# Mutating a minibinder against a flavin reductase-like protein

A phenylalanine on a strand near the target's C-terminus sits amid a site of small residues and scattered arginines. The target is a flavin reductase-like domain-containing protein from Pseudomonadota, and the binder has 87 residues and four helices.

Target: MSAAANPALERPRSEIEDLRAALGQFATGVAIVTTRAPDGRSVGLTVNSFASVSLEPPLVLWSLSKRSSSLEAFRVAPSVAIHVLSAEQEALARRFASPSADRFAGLHRGIGPAGVPLLEGCVARFICTPYARTEAGDHLVFILRVERWARAAGPALVFHAGRFCGMGQDAAPPAAPERGVDFTRAPRPGIVPH

Starting binder: SDDDDELEEAEEVKDILIEKLKQREAKAKPRDKSEYRDLIRNIEDGFDSANPEQKRRLAQQFRRLLEYLEENPDEDSIYFFIIIFLN

Modelled complex:
């Protein structure tokens, strides 16, 4: 039996609003997730649902509303990039959270596997392939295998209680590796990384 | 024609959405008013510069956001529900 078929299980509006407020107390980073749609469009959106899952194999997750206009592009995506935003990228986060005919207009971007748009300036970037997907209420949860990653120094952008904010004074970011290249990637032998 | 009707509908949805956002801005706490103003400006500029195919896609996004706003009249932060509930 499905809980969705039983109206007695619906929650009062005031309880739902309290749940949203409670959920918002969990501070998160902010990420932009990108892919290339089958029709060739660049697709991207701001989320706060990014989380690590596993180191072996290297897995991450994020979730997307079933009502999103981007849903089908991500459901069929052969490659996905996840960009963990720096504190200096609040404007970019707002841009990819807003209605737009082309969120990428005027942006410099790289090209990843399968044409995935790669954004610059973030504090971490993960280039991923599909691993698993499951329905979870009004969202799909995407579990992705990390094929390549990079990181950079700098404070991360934070989202808390419906607001973008920065990190506190005691949360200094790690220093960038000398010479500006991070080779701590933990790949398995297979596809040649780039 | 049907194409002209679709573009007319897209503009109507945009106008309704903008009016709803202005109503939210008027009631918003001072710290949130600028977020509504910025979103309104971006919607107007983006629609005005869009070609017909882009306007149809924008209209879908506008209808979804408008439905959400109507279903959630007391939510103060525009980006909280965009990120958590629409994206």
């Amino acid at each position: 039996m499905s809980a969705a078929a039983n109206p007695a299980l619906e929650r009062p509006r005031s309880e739902i609003e309290d749940l949203r407020a409670a959920l918002g107390q969990f501070a998160t980073g902010v990420a932009i997730v990108t892919t290339r749609a089958p029709d060739g469009r660049s697709v991207g959106l701001t989320v706060n649902s990014f989380a690590s899952v596993s180191l072996e194999p290297p897995l991450v997750l994020w979730s997307l509303s079933k009502r999103s206009s981007s849903l089908e592009a991500f459901r069929v995506a052969p490659s996905v990039a996840i960009h963990v935003l720096s504190a200096e990228q609040e404007a970019l986060a707002r841009r990819f959270a807003s209605p737009s005919a082309d969120r990428f207009a005027g942006l410099h971007r790289g090209i990843g596997p399968a044409g995935v748009p790669l954004l610059e300036g973030c504090v971490a970037r993960f280039i991923c392939t599909p691993y698993a997907r499951t329905e979870a209420g009004d969202h799909l949860v995407f579990i992705l295998r990390v094929e390549r990653w990079a990181r950079a120094a700098g404070p991360a952008l934070v989202f808390h209680a419906g607001r973008f904010c920065g990190m506190g004074q005691d949360a200094a970011p790690p220093a960038a590796p000398e010479r500006g290249v991070d080779f701590t990637r933990a790949p398995r032998p297979g596809i040649v990384p780039h | 024609s049907d194409d002209d009707d679709e573009l007319e509908e897209a503009e109507e949805v945009k106008d309704i959405l903008i009016e709803k956002l202005k109503q939210r801005e008027a009631k918003a706490k001072p710290r949130d008013k600028s977020e509504y103003r910025d979103l309104i400006r971006n919607i107007e500029d983006g629609f005005d510069s869009a070609n017909p195919e882009q306007k149809r896609r924008l209209a879908q996004q506008f209808r979804r956001l408008l439905e959400y706003l109507e279903e959630n009249p007391d939510e103060d932060s525009i980006y909280f529900f965009i990120i958590i509930f629409l994206n």

Nothing here is measured; all structures and binding effects are computational predictions. Each mutant is built from and compared with the best design so far. Residues belong to the binder unless marked as the target's.

## The C-terminus and helices 2 and 3

R31Q/L39D/N87T gives a predicted loss. Q31 leaves target R163, removing a like-charge pairing but also some packing. Terminal T87 trades asparagine's hydrogen bond to the target T46 backbone for other backbone bonds, while helix 4 loses contact with target G24, V47 and A97.

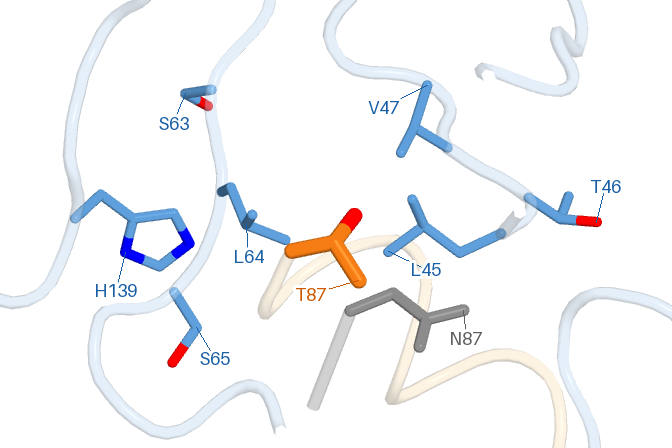
N87T near target L45, T46 and S65, with the old side chain gray, the new orange and target residues blue. In every panel, a dashed line is a polar contact in that particular model; only those that persist from model to model count as bonds in the text.

L58Q/Q61I, in helix 3, brings a large predicted loss. Q58 still lies against target S100 and A101, but is more polar. I61 cannot make glutamine's hydrogen bond to the target S100 backbone, a plausible cost.

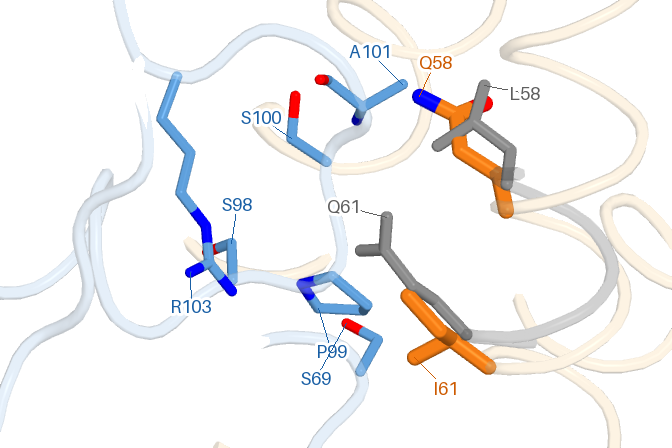
L58Q/Q61I beside target P99, S100 and A101.

R64M/D74I/L86V leaves predicted binding about level. M64 and I74 remove like-charge pairings with target R67 and E17, and methionine reaches target S68 and S69. Lost contacts from F85 to target R20 and N87 to target T46 may offset this.

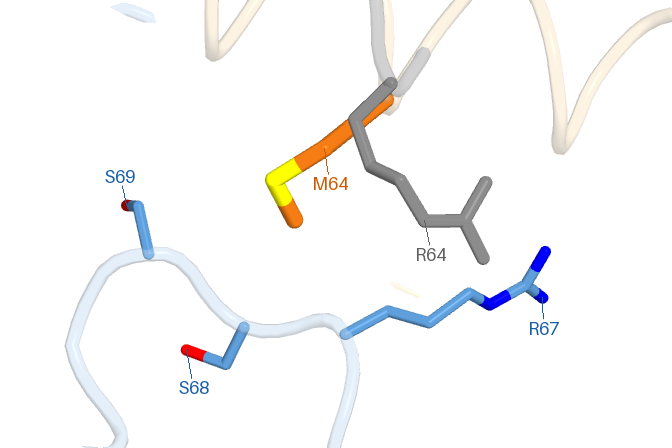
R64M beside target R67, S68 and S69.

With R31M/L86P, the predicted loss is large, and no reliable complex emerges. L86 only grazed the target, but proline lacks a backbone NH and could distort the end of helix 4, whose neighbouring residues hydrogen-bond to target S65.

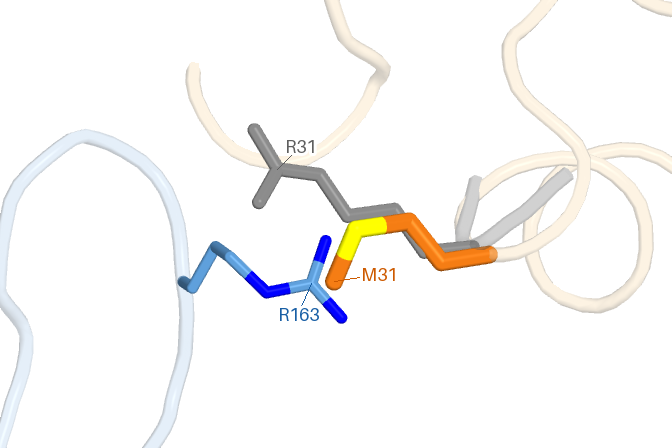
R31M near target R163, overlaid on the earlier pose.

L58Y/Q61H/F85D also produces a large predicted loss, with the binder's placement uncertain. Rings replace the helix 3 side chains that met target P99 to A101, and a short carboxylate replaces the ring against target R20. Either disruption could contribute.

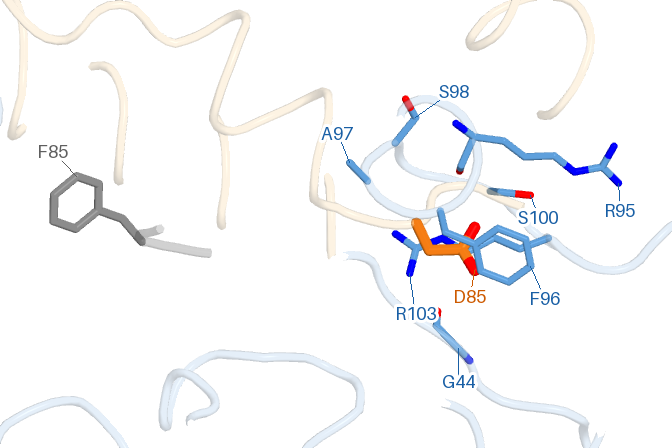
F85D overlaid on the earlier pose, with target F96, A97 and R103.

## Helix 4 and its neighbours

D38I/Y79W yields a predicted gain. In helix 2, I38 rests against target R94, where aspartate made no lasting contact. W79 keeps tyrosine's contacts with target R94, A97 and F164 and extends to target F159. Both plausibly add nonpolar packing, and this becomes the best design so far.

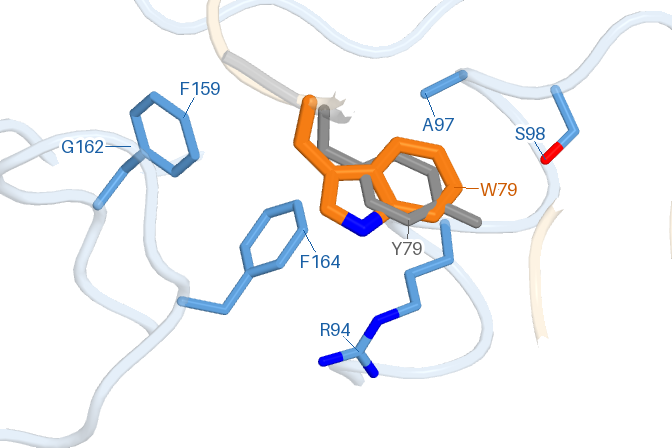
Y79W among target R94, A97, F159 and F164.

For S77N/F80L/I83T, the result is a predicted loss. N77 drops serine's hydrogen bond to the target G162 backbone, and L80 no longer reaches target L23 and G24. Smaller, polar T83 largely vacates the pocket formed by target T46, V47, N48, F159 and F164.

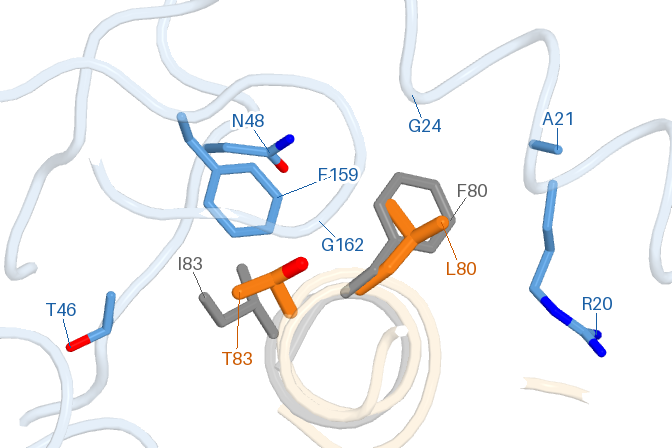
F80L/I83T near target R20, G24, N48 and F159.

E35S/F80Y makes no appreciable difference to predicted binding. S35 gives up a salt bridge with target R94, while Y80 keeps a ring against target R20, G24 and F159. Both mutations seem tolerated, though their effects could cancel.

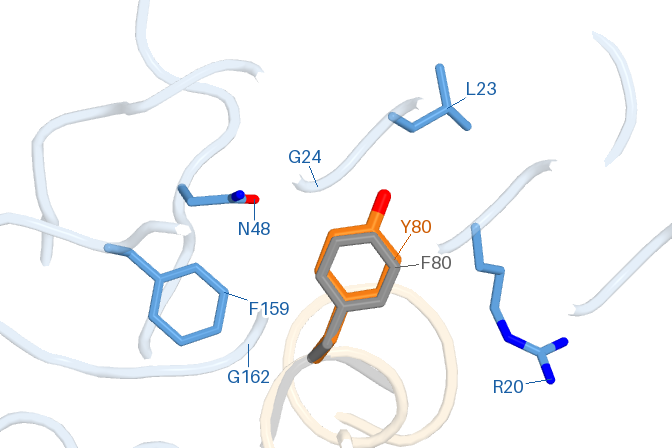
F80Y near target R20, G24 and F159.

L39F/A50L/I83K causes a large predicted loss and yields no dependable pose. Positions 39 and 50 grow bulkier beside target S98 and A101. The likelier problem is K83, which would bury a charge against target V47, F159 and F164.

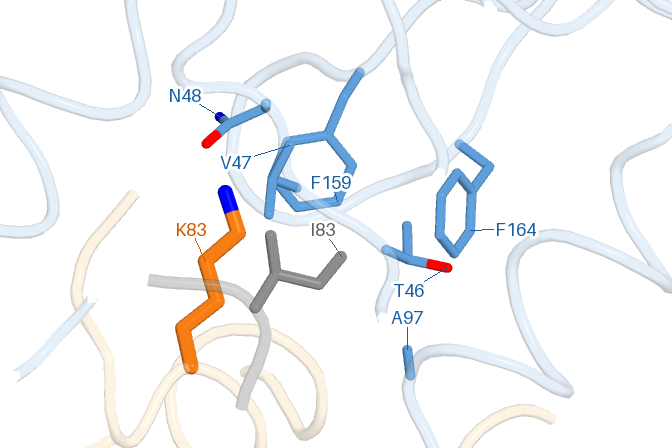
I83K among target V47, F159 and F164.

A large predicted loss follows E35T/L39N/N87W, again without a trustworthy complex. Helix 2 loses the side chains that met target R94 and S98. Tryptophan may not fit where N87 touched target L45 and hydrogen-bonded to target R103 and nearby backbone.

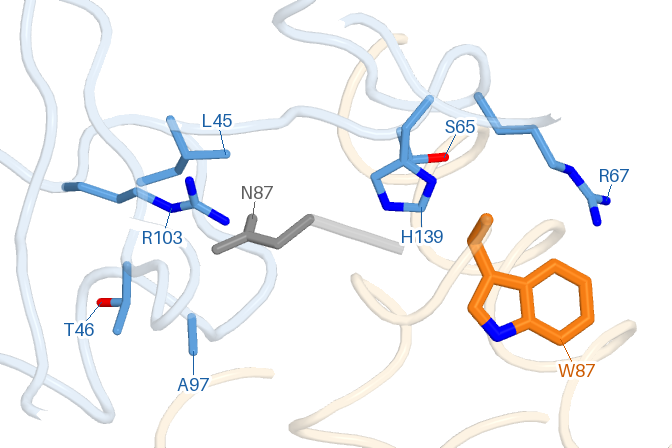
N87W overlaid on the earlier pose, near target L45, T46 and R103.

E75D/F80W/L86F likewise comes out as a large predicted loss. D75 keeps the salt bridge with target R20 but approaches like-charged target E17, and F86 stays marginal. Of phenylalanine's partners, W80 retains only target F159, which W79 now leaves, suggesting that the larger ring unseats helix 4.

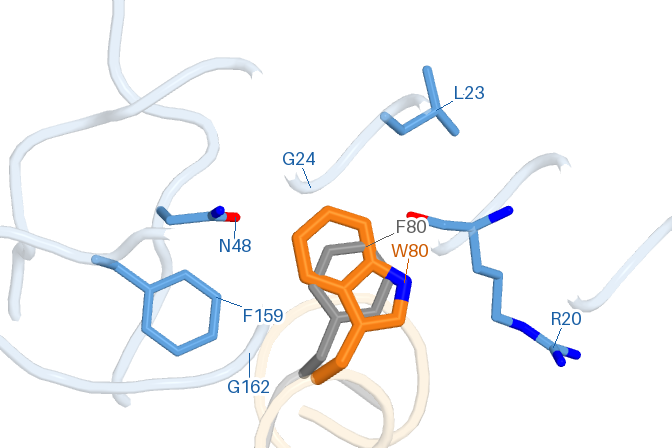
F80W near target R20, G24 and F159.

A50M/F80Q/I83V registers a predicted loss. M50 reaches target A101, and Q80 hydrogen-bonds to the target R20 backbone. However, Q80 leaves target L23, G24 and G162, and shorter V83 misses target T46 and F164, so thinner packing probably outweighs the additions.

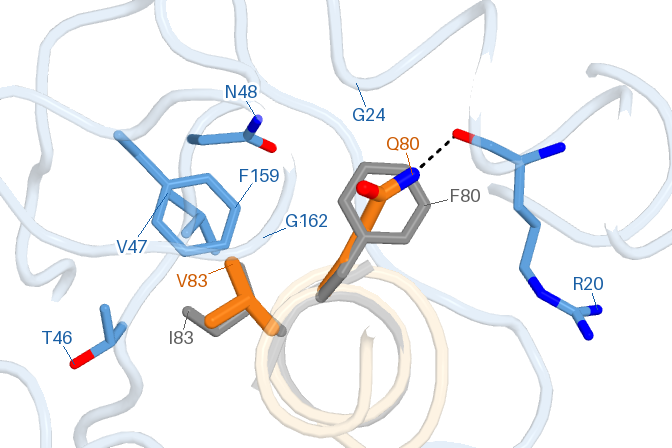
F80Q/I83V near target R20, V47 and F159.

## Helix 3, the following loop and the binder's tail

D4E/R57V/R64Y delivers a predicted gain. E4 is off the interface, and V57 only brushes target S69. Y64 lays a neutral ring against target R67, plausibly a better partner than another arginine, and Q61 takes over the hydrogen bond to that residue's backbone. All three mutations are carried forward.

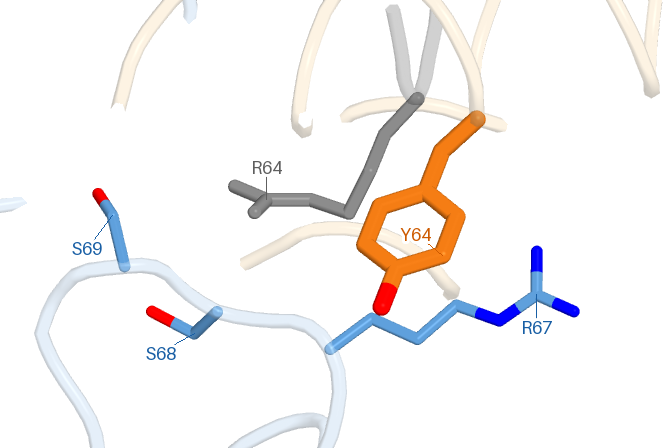
R64Y beside target R67, S68 and S69.

I43V/V57A/Y64E/P73K shows a predicted loss. V43 settles against target P99, but A57 and K73 make no lasting contact, whereas proline touched target R13. Despite its opposite charge, E64 scarcely meets target R67, and Q61 loses its bond there, hinting that packing matters more than charge.

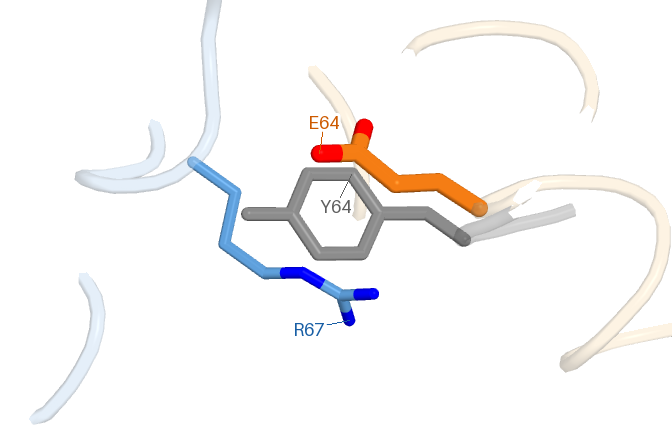
Y64E beside target R67.

I43V/E71D/I83F/N87A incurs a large predicted loss. V43 and D71 change little. F83 keeps isoleucine's contacts and adds target A97, but A87 forfeits the hydrogen bonds to target T46 and S65, and I84 its bond to target H139. Crowding at 83 or a loosened terminus could be responsible.

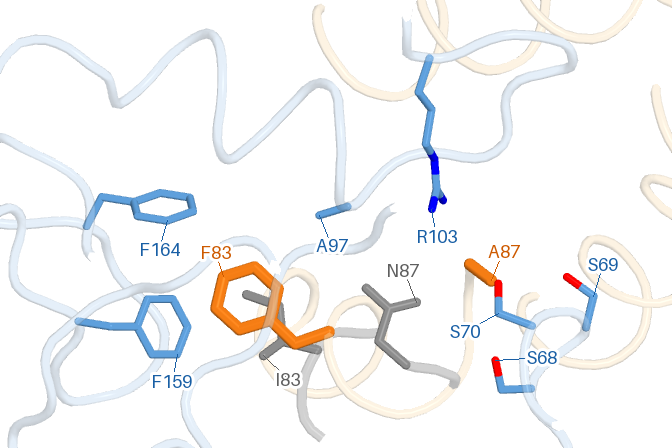
I83F/N87A with target A97, R103, F159 and F164.

K27E/P73G/F80Y/F85Y earns a predicted gain, and all four mutations are kept. E27 lies off the interface, Y80 loses only target L23, and Y85 preserves phenylalanine's contacts. The backbone of G73 hydrogen-bonds to target E17, D76 forms a salt bridge with target R20, and S77 bonds to target G162. Since F80Y earlier came with no gain, a more flexible loop is an appealing, unproven explanation.

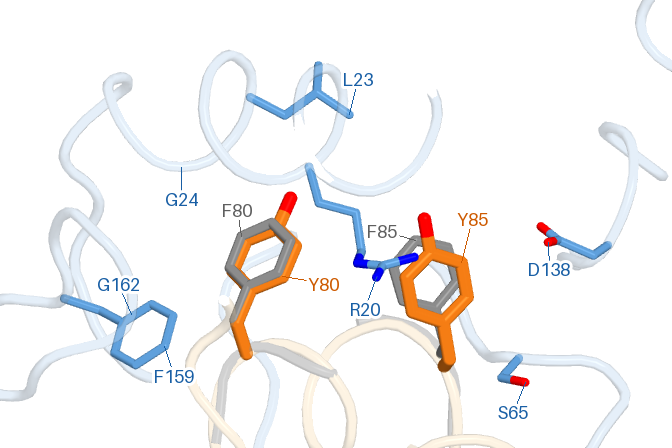
F80Y/F85Y near target R20, G24, S65 and F159.

Y68E/W79Y/I84Q/N87F leads to a large predicted loss. The binder shifts, and although E68 forms a salt bridge with target R67, Y79 leaves target R94, A97, F159 and F164. Q84 loses the backbone bond to target H139, and F87 the bonds to target T46 and S65. The starting design accommodated Y79, so that reversal alone is unlikely to explain the shift.

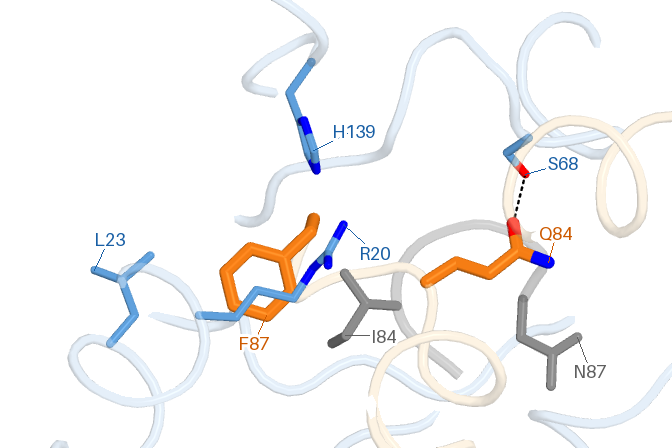
I84Q/N87F near target R20, S68 and H139, with the old binder overlaid on the new pose.

## The whole interface

The best design overall carries D4E/K27E/D38I/R57V/R64Y/P73G/Y79W/F80Y/F85Y, with a confidently modelled interface and a large predicted gain over the start.

Final binder: SDDEDELEEAEEVKDILIEKLKQREAEAKPRDKSEYRILIRNIEDGFDSANPEQKRVLAQQFRYLLEYLEENGDEDSIWYFIIIYLN

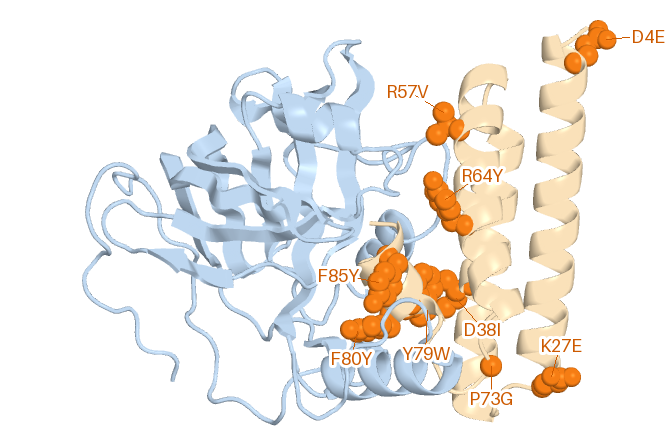
The final complex, with the target pale blue, the binder pale orange and mutated side chains as orange spheres.

Because the mutations come in groups, preferences at single positions are inferences. The predictions favor an interface carried by helix 4: tryptophan at 79 against target R94, A97, F159 and F164, phenylalanine or tyrosine at 80 and 85 beside target R20, and isoleucine at 83 by target V47 and F159. They also favor asparagine at 87, hydrogen-bonded to the target backbone at T46 and S65.

Around this core, the predictions favor nonpolar I38 against target R94, L39 against target S98, and L58 along target P99 to A101. Hydrogen-bonding Q61 and aromatic Y64 suit target R67, while a loop containing G73, D76 and S77 meets target E17, R20 and G162.

They disfavor tryptophan or non-aromatic residues at 80, and smaller, bulkier or charged residues at 83. Replacing N87 or the L58/Q61 pair, or introducing aspartate at 85, proline at 86 or glutamate at 64, also accompanies predicted losses.